The surface this antibody Fv covers is a mostly helical, glutamate-rich face of large ribosomal subunit protein uL10 from Natranaerobius thermophilus, together with some adjoining loops. All structures and binding effects here are computed, not measured.

Target: MKKTRQEKERMVEELTEKLSQAESAVLVDYRGLDVAQMNELRRQLGDSNVDFKVVKNTLTSIAAENAGIDEINQYLEGPVGIAFGYDDPVVPAKILNDFSKENEELEFKAAILGESVVGEEKVKNLAKLPSREELLGKVAGTFQAPIAGFAGACQGIIRKFVYAVDAVRQEKEDAS

Starting binder: VH: EVQLVQSGAEVKKPGASVKVSCKASGYTLTFGIMYWVRQAPGQGLEWIGEIVLARRRTNFNEKFKSRATLTVDTSTSTAYLELSSLRSEDTAVYYCARKLVHEYWGQGTLVTVSS VL: DIQMTQSPSSLSASVGDRVTITCKASQNINKYLAWFQQKPGKAPKGLIYSATYLQSGVPSRFSGSGSGTDFTLTISSLQPEDFATYYCQQRINGRSTFGQGTKVEIK

This is the structural model for those sequences.
Amino acid sequence: MKKTRQEKERMVEELTEKLSQAESAVLVDYRGLDVAQMNELRRQLGDSNVDFKVVKNTLTSIAAENAGIDEINQYLEGPVGIAFGYDDPVVPAKILNDFSKENEELEFKAAILGESVVGEEKVKNLAKLPSREELLGKVAGTFQAPIAGFAGACQGIIRKFVYAVDAVRQEKEDAS
Amino acid sequence: EVQLVQSGAEVKKPGASVKVSCKASGYTLTFGIMYWVRQAPGQGLEWIGEIVLARRRTNFNEKFKSRATLTVDTSTSTAYLELSSLRSEDTAVYYCARKLVHEYWGQGTLVTVSS
Amino acid sequence: DIQMTQSPSSLSASVGDRVTITCKASQNINKYLAWFQQKPGKAPKGLIYSATYLQSGVPSRFSGSGSGTDFTLTISSLQPEDFATYYCQQRINGRSTFGQGTKVEIK
């Protein structure tokens, strides 16, 4: 469906906001998924409050530039879907990784972690990190410990790890 | 509609600092890019630096990196450029500009540096 | 940093003429290029973003083309109000540069 100029501008603004505010965004190639598989993917992501959009690469390129993460342009080839996590940085990658085990057509392309862009291998590593919900489940058996405080501390460590990966990448760029 | 309104003209002595403000209306300073440009009399446009608003990440032209500071106060919707250790060659009109889908520019702030 | 070279540095043209201004980047900038118009004593005004997209409110006689290193701004039928200096700007990887400008004088 051909979109009006104003519709395209609104989509770019919306994408820019999502890219700017997300704790993480995971880019995937969804080629080969049928309608039923795609609906199931959207349902699983939606159940965890992960926002999923199939995007047009030209509009996404503009939005990424406006969000200051134009490095993702190298990954905007072919069909691209983006899973936006606004709360837990690892949840989008975990859901997508679990889905890909039974739906091999789904392939990782990249992820945006705060200000950093990382490739497929690092996205898979991100999917292995504990989520906030998993940390809460592990603490549930801890007698008398304040669960929210513990989960918050662990999530803070995960966010610091994500930012440390960004800092190491930035340091390598400056040394080049 | 987005409008960027800059602070008034300033006259400074060499070695001083100047802080130019850029107040946004119709646009919250929460995402997108705010950048600063100057134009010396009779000269072209020179990029000073930018602030990526969501993360407050700044990037600078190397010429200004040691002397320029960019900040944002979201409660007042105001961006600031501070330029220190002023020299006579810093005499210019200073513009703020906002990059999102469209480019919007402030009206400019003349900074004159003279003994 | 990436250098942006505009051509020509100035030109004179008559009302109704087709005017072409070029901008060459010292390295590949994909489509991350914008065009601006500046009249004497005024702030720059955005014309084109992302190499080819016309900003809202900009007359359709303005158009942009190109990608990679070679970019063009075209005014299909020059009008008296188009007397101005035109700048290209690249921004990639958080750093930006402007071309030196092209002054358009209307005869």
């Amino acid at each position: 469906m051909k979109k009006t100029r104003q519709e395209k501008e609104r989509m770019v603004e919306e994408l820019t906001e999502k890219l700017s505010q997300a704790e993480s965004a995971v880019l995937v190639d969804y080629r080969g998924l049928d309608v039923a598989q795609m609906n199931e993917l959207r349902r699983q992501l939606g159940d965890s409050n992960v926002d999923f959009k199939v995007v047009k690469n030209t509009l996404t390129s503009i939005a990424a530039e406006n969000a200051g993460i134009d490095e993702i342009n190298q990954y905007l080839e072919g069909p691209v879907g983006i899973a936006f996590g606004y709360d837990d940085p690892v949840v989008p990658a975990k859901i997508l990784n679990d889905f890909s085990k039974e739906n091999e057509e789904l392939e990782f392309k990249a992820a945006i972690l705060g200000e950093s862009v990382v490739g497929e291998e690092k996205v898979k590593n991100l999917a292995k990190l504990p989520s906030r919900e998993e940390l809460l489940g592990k603490v549930a058996g801890t007698f008398q410990a304040p669960i929210a405080g513990f989960a918050g501390a662990c999530q803070g460590i995960i966010r610091k790890f994500v930012y440390a990966v960004d800092a190491v990448r930035q340091e390598k760029e400056d040394a080049s | 509609e987005v409008q960027l309104v800059q602070s008034g003209a300033e006259v400074k002595k060499p070695g001083a600092s100047v802080k130019v403000s850029c107040k946004a209306s119709g646009y919250t300073l929460t995402f997108g890019i705010m950048y600063w440009v100057r134009q010396a009399p009779g000269q072209g446009l020179e990029w000073i630096g930018e602030i990526v608003l969501a993360r407050r990440r700044t990037n600078f032209n190397e010429k200004f990196k040691s002397r320029a500071t960019l900040t944002v106060d979201t409660s007042t919707s105001t961006a600031y450029l501070e330029l220190s250790s002023l020299r006579s060659e810093d005499t210019a009109v200073y513009y703020c500009a906002r990059k999102l889908v469209h480019e919007y520019w402030g009206q400019g702030t003349l900074v004159t540096v003279s003994s | 940093d990436i250098q942006m070279t505009q051509s020509p540095s100035s030109l004179s043209a008559s009302v109704g003429d087709r005017v072409t201004i070029t901008c060459k980047a010292s390295q590949n900038i994909n489509k991350y290029l914008a065009w601006f118009q500046q009249k004497p004593g005024k702030a720059p005004k955005g014309l084109i973003y992302s190499a080819t997209y016309l900003q809202s409110g900009v007359p359709s006689r303005f158009s942009g083309s190109g990608s990679g290193t070679d970019f063009t701004l075209t005014i299909s039928s020059l009008q008296p109000e188009d007397f101005a200096t035109y700048y290209c700007q690249q921004r990639i990887n958080g750093r930006s540069t402007f071309g030196q400008g092209t002054k358009v004088e209307i005869k």

Numbering runs sequentially along each chain. Binder residues carry HC (heavy chain) or LC (light chain), and unmarked residues are the target's. Each variant is compared with the parent, the best design so far.

HC Ala54 rests on Ser20. In CDR-H3, HC Leu100 contacts Thr16 and Asn66, hydrogen-bonding to the latter through its backbone, while HC Val101 lies against Glu9, Val12 and Glu13. Can a variant with HC Ala54→Leu, HC Leu100→Met and HC Val101→Leu out-bind the parent?

Prediction: No, it falls far short, and no reliable binding arrangement emerges. Longer side chains may crowd the interface, but no single swap can be blamed.

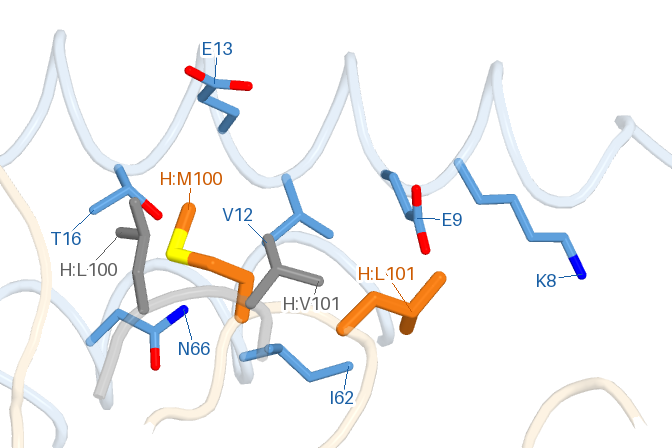
HC Val101→Leu and HC Leu100→Met near Glu9, Val12, Glu13, Thr16 and Asn66, with old side chains gray, new ones orange and target residues blue. Throughout, dashed lines are the polar contacts of just the one model drawn; only those that persist from model to model count as bonds in the text.

The framework residue LC Tyr49 leans on Ile62. With LC Tyr49→Phe, does the binder become less sticky toward the target?

Prediction: Yes, much less sticky. The model cannot place this variant with confidence. Only a hydroxyl is removed, and the known contact does not explain why that matters so much.

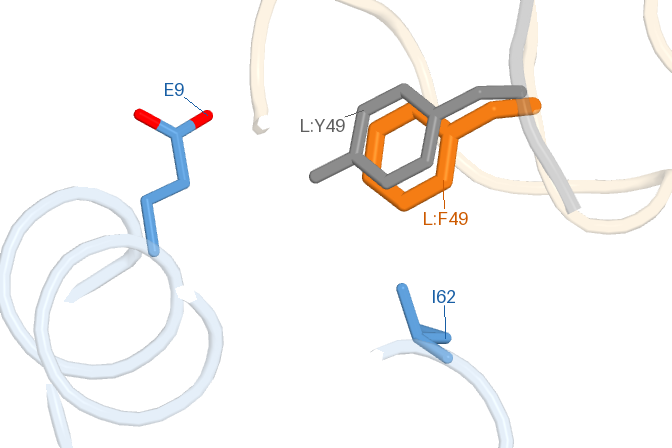
LC Tyr49→Phe near Glu9 and Ile62, with the variant overlaid on the parent's pose.

HC Leu100→Ser shortens the side chain lying against Thr16 and Asn66. Is this swap affinity-enhancing, affinity-reducing or affinity-neutral?

Prediction: Affinity-enhancing, and this variant becomes the parent. The serine only grazes Glu13 and Asn66, and HC Val101 loses touch with Glu13. Contacts do not explain the gain, though a small polar residue may suit these polar surroundings better than leucine.

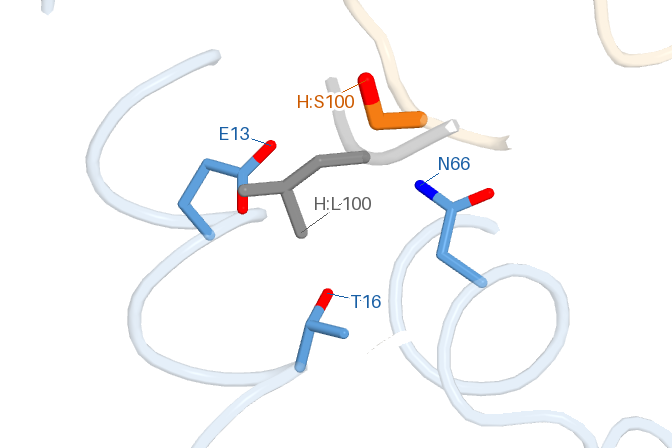
HC Leu100→Ser near Glu13, Thr16 and Asn66.

In CDR-H2, HC Arg57 hydrogen-bonds to the Gly68 backbone and lies against Glu115, forming a salt bridge. Is HC Arg57→Leu expected to increase affinity?

Prediction: No, a decrease is expected. Leucine hardly reaches Glu115 and can make neither polar interaction, a loss that a new contact between HC Phe31 and Ser20 apparently cannot offset.

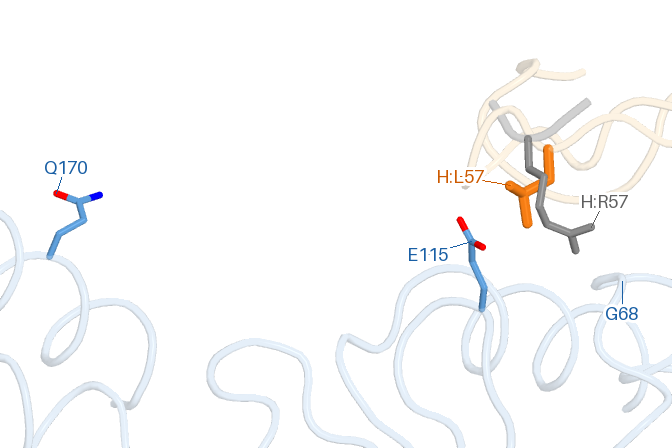
HC Arg57→Leu near Gly68 and Glu115.

HC Val101 now sits against Glu9 and Val12. Does the HC Val101→Glu variant lose or gain affinity relative to the parent?

Prediction: It loses affinity. The glutamate contacts Val12 and Ile62, and LC Lys31 gains a hydrogen bond to Ser61. However, the new negative charge lies close to Glu13, so repulsion is the likely cost.

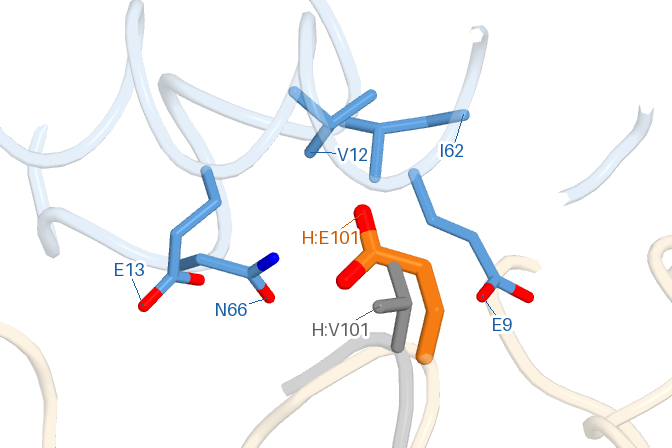
HC Val101→Glu among Glu9, Val12, Glu13 and Ile62.

HC Lys99, in CDR-H3, presses against Glu65 and pairs with its charge. Does HC Lys99→Asn weaken the interaction?

Prediction: Yes, greatly. Asparagine only brushes Glu65 and Asn66, probably lacking both the reach and the charge that this acidic spot favors.

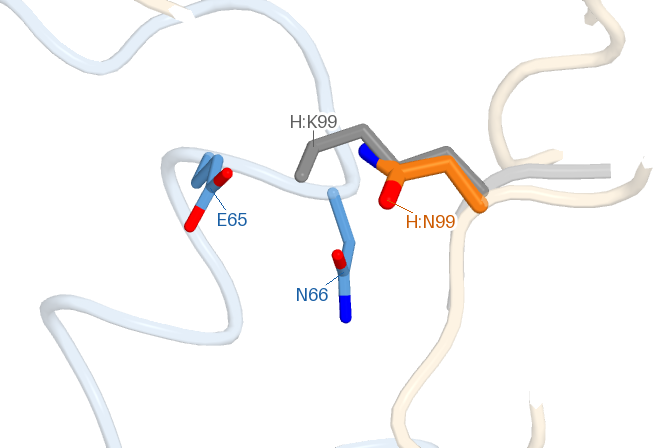
HC Lys99→Asn near Glu65 and Asn66.

HC Val52, in CDR-H2, makes only glancing contact with Ala67 and Glu115. Can the HC Val52→Pro variant out-bind the parent?

Prediction: No, it falls well short. Proline keeps no lasting contact with the target. So little contact is lost that the cause may be indirect: proline restricts the backbone and could distort the loop carrying HC Arg55 and HC Arg57.

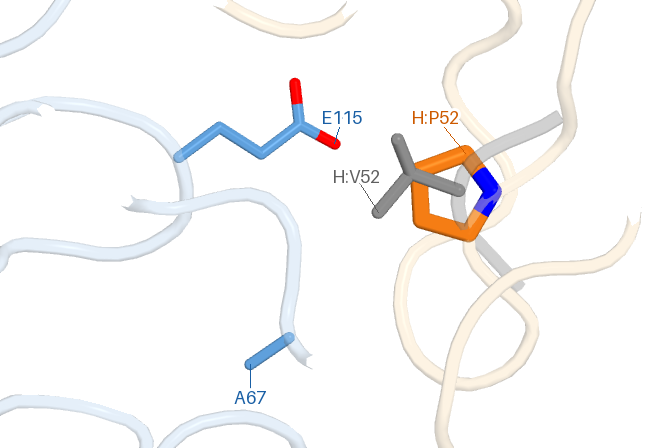
HC Val52→Pro near Ala67 and Glu115.

HC Arg57 still holds Glu115 and the Gly68 backbone. With HC Arg57→Lys, does the binder become less sticky?

Prediction: No, it is about equally sticky, and the parent stays. Lysine lies against Glu115 without the salt bridge or hydrogen bond. Set beside the leucine result, this suggests that a long, positive side chain matters more than those particular bonds.

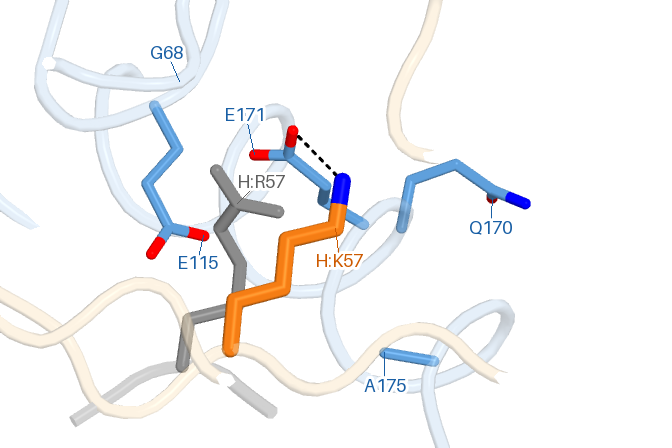
HC Arg57→Lys near Gly68 and Glu115.

HC Phe31, in CDR-H1, covers Thr16 and Glu17. LC Tyr32, in CDR-L1, contacts Glu65 and Asp70 and hydrogen-bonds to Asn73 and the Asp70 backbone. The backbone of LC Leu54, in CDR-L2, bonds to Arg5. Are HC Phe31→Ser, LC Tyr32→Arg and LC Leu54→Trp together affinity-enhancing, affinity-reducing or affinity-neutral?

Prediction: Affinity-enhancing, so all three carry forward. The serine hydrogen-bonds to Glu17, the arginine keeps the Asp70 backbone bond and adds a salt bridge there, and the tryptophan retains the Arg5 bond. The backbones of HC Thr30 and HC Gly32 gain bonds to Gln21 and Ser20, respectively, and HC Ile33 settles against Ala67. Better polar pairing plausibly helps, but the credit belongs to the set.

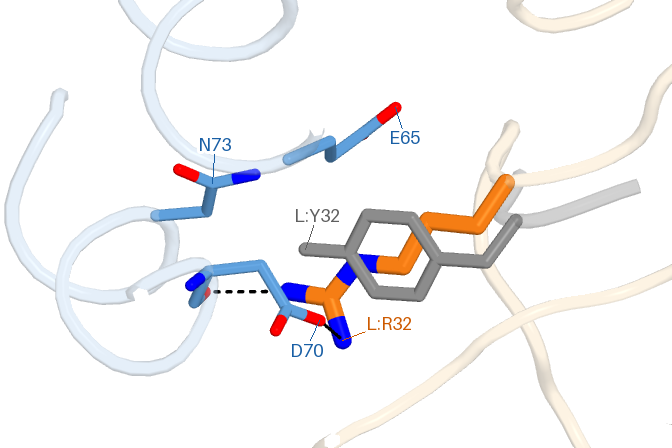
LC Tyr32→Arg near Glu65, Asp70 and Asn73.

LC Arg91, in CDR-L3, also forms a salt bridge with Asp70. Is LC Arg91→Lys expected to increase affinity?

Prediction: No, a large decrease is expected. Lysine finds no stable partner on the target, HC Ile33 loses Ala67 and Gly68, and HC Lys99 loses its packing on Glu65. Charge alone seems insufficient here, perhaps because arginine's longer reach and broad tip steady the surrounding interface.

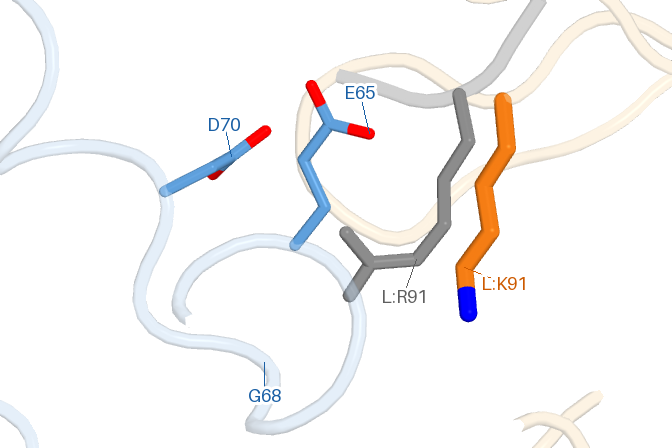
LC Arg91→Lys near Glu65, Gly68 and Asp70.

HC Ala54, in CDR-H2, rests on Ser20. Does the HC Ala54→Pro variant lose or gain affinity?

Prediction: It gains affinity and becomes the parent. Proline keeps the Ser20 contact, while neighboring HC Arg55 acquires a salt bridge with Glu23. The ring may stiffen the loop in a shape that presents this arginine well.

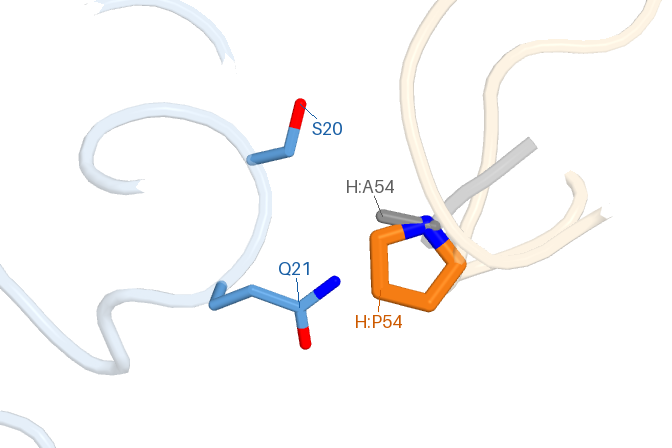
HC Ala54→Pro near Ser20 and Gln21.

LC Ser50, in CDR-L2, hydrogen-bonds to Glu65. Does LC Ser50→Tyr weaken the interaction?

Prediction: No, it is essentially unaffected, and the swap is not kept. Tyrosine spreads across Thr58, Ser61, Ile62 and Glu65, and LC Tyr53 also reaches Thr58. The extra packing may merely compensate for the lost hydrogen bond.

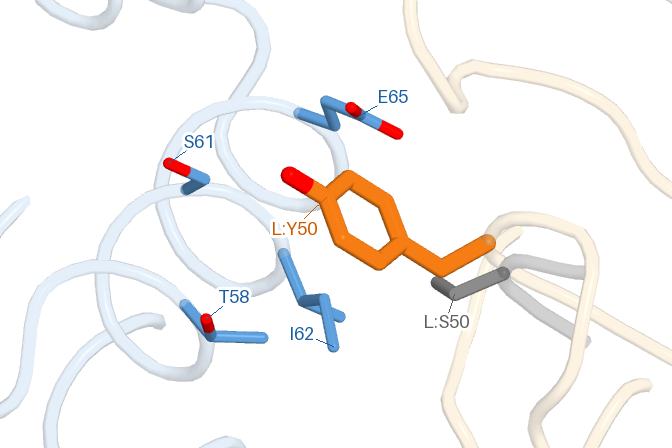
LC Ser50→Tyr near Thr58, Ser61, Ile62 and Glu65.

HC Gly32 bonds to Ser20 through its backbone, HC Pro54 rests on the same residue, and HC Ser100 grazes Asn66. Can a variant with HC Gly32→Ala, HC Pro54→Ser and HC Ser100→Asn out-bind the parent?

Prediction: No, it falls far short. The new serine still meets Ser20 and the asparagine hydrogen-bonds to Asn66, but the alanine loses the Ser20 bond and only skims Asn66. HC Thr30 releases Gln21, HC Ile33 leaves Ala67, HC Val52 meets Gly68, and HC Arg55 trades the Ala22 backbone for those of Leu19 and Gly114. The loops seem to shift unfavorably, though the swap responsible is unknown.

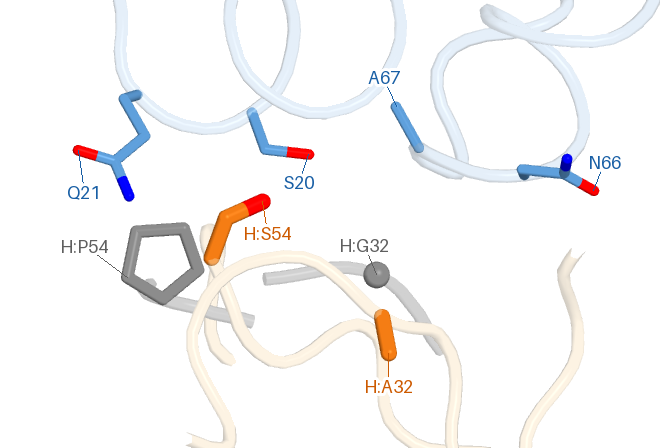
HC Pro54→Ser and HC Gly32→Ala near Ser20, Gln21, Asn66 and Ala67.

HC Leu53 lightly touches Ser20. HC Arg55 bonds to the Ala22 backbone, pairs with Glu23 and lies against Gly114 and Glu115, while LC Arg91 pairs with Asp70. With HC Leu53→Val, HC Arg55→Leu and LC Arg91→Tyr, does the binder become less sticky?

Prediction: Yes, far less sticky, with no dependable model of the complex. Removing two salt-bridging arginines is a plausible cause, although the three effects cannot be separated.

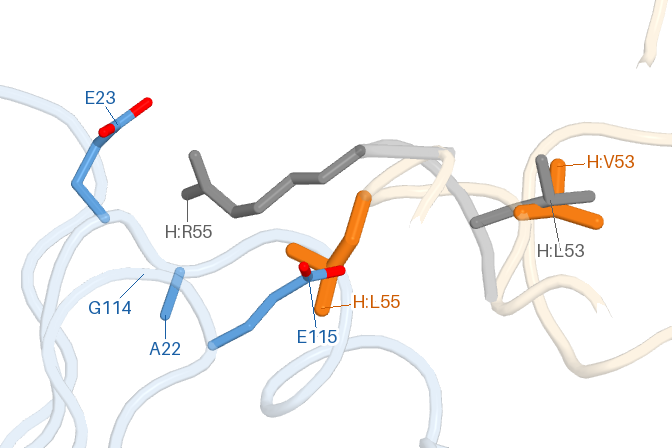
HC Arg55→Leu and HC Leu53→Val near Ala22, Glu23, Gly114 and Glu115, with the variant overlaid on the parent's pose.

The best design combines HC Phe31→Ser, HC Ala54→Pro, HC Leu100→Ser, LC Tyr32→Arg and LC Leu54→Trp. It is predicted to bind far better than the starting design, through a confidently modelled interface.

Final binder: VH: EVQLVQSGAEVKKPGASVKVSCKASGYTLTSGIMYWVRQAPGQGLEWIGEIVLPRRRTNFNEKFKSRATLTVDTSTSTAYLELSSLRSEDTAVYYCARKSVHEYWGQGTLVTVSS VL: DIQMTQSPSSLSASVGDRVTITCKASQNINKRLAWFQQKPGKAPKGLIYSATYWQSGVPSRFSGSGSGTDFTLTISSLQPEDFATYYCQQRINGRSTFGQGTKVEIK

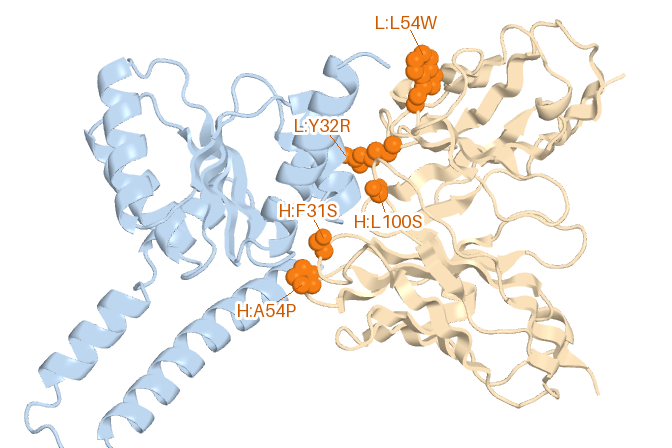
The final complex, with the target pale blue, the binder pale orange and side chains that differ from the start as orange spheres.

For this target, the predictions favor long, positive side chains facing its acidic residues: arginine at LC 91 for Asp70, lysine at HC 99 beside Glu65, and arginine or lysine at HC 57 beside Glu115. LC Arg32 on Asp70, HC Arg55 on Glu23 and HC Ser31 on Glu17 fit this polar pattern, though none is tested alone. The predictions also favor serine at HC 100, proline at HC 54, valine at HC 101 against Val12, and tyrosine at LC 49 against Ile62. They argue against negative charge near Glu13, proline at HC 52, lysine at LC 91, and shorter, neutral replacements for HC Arg57 or HC Lys99.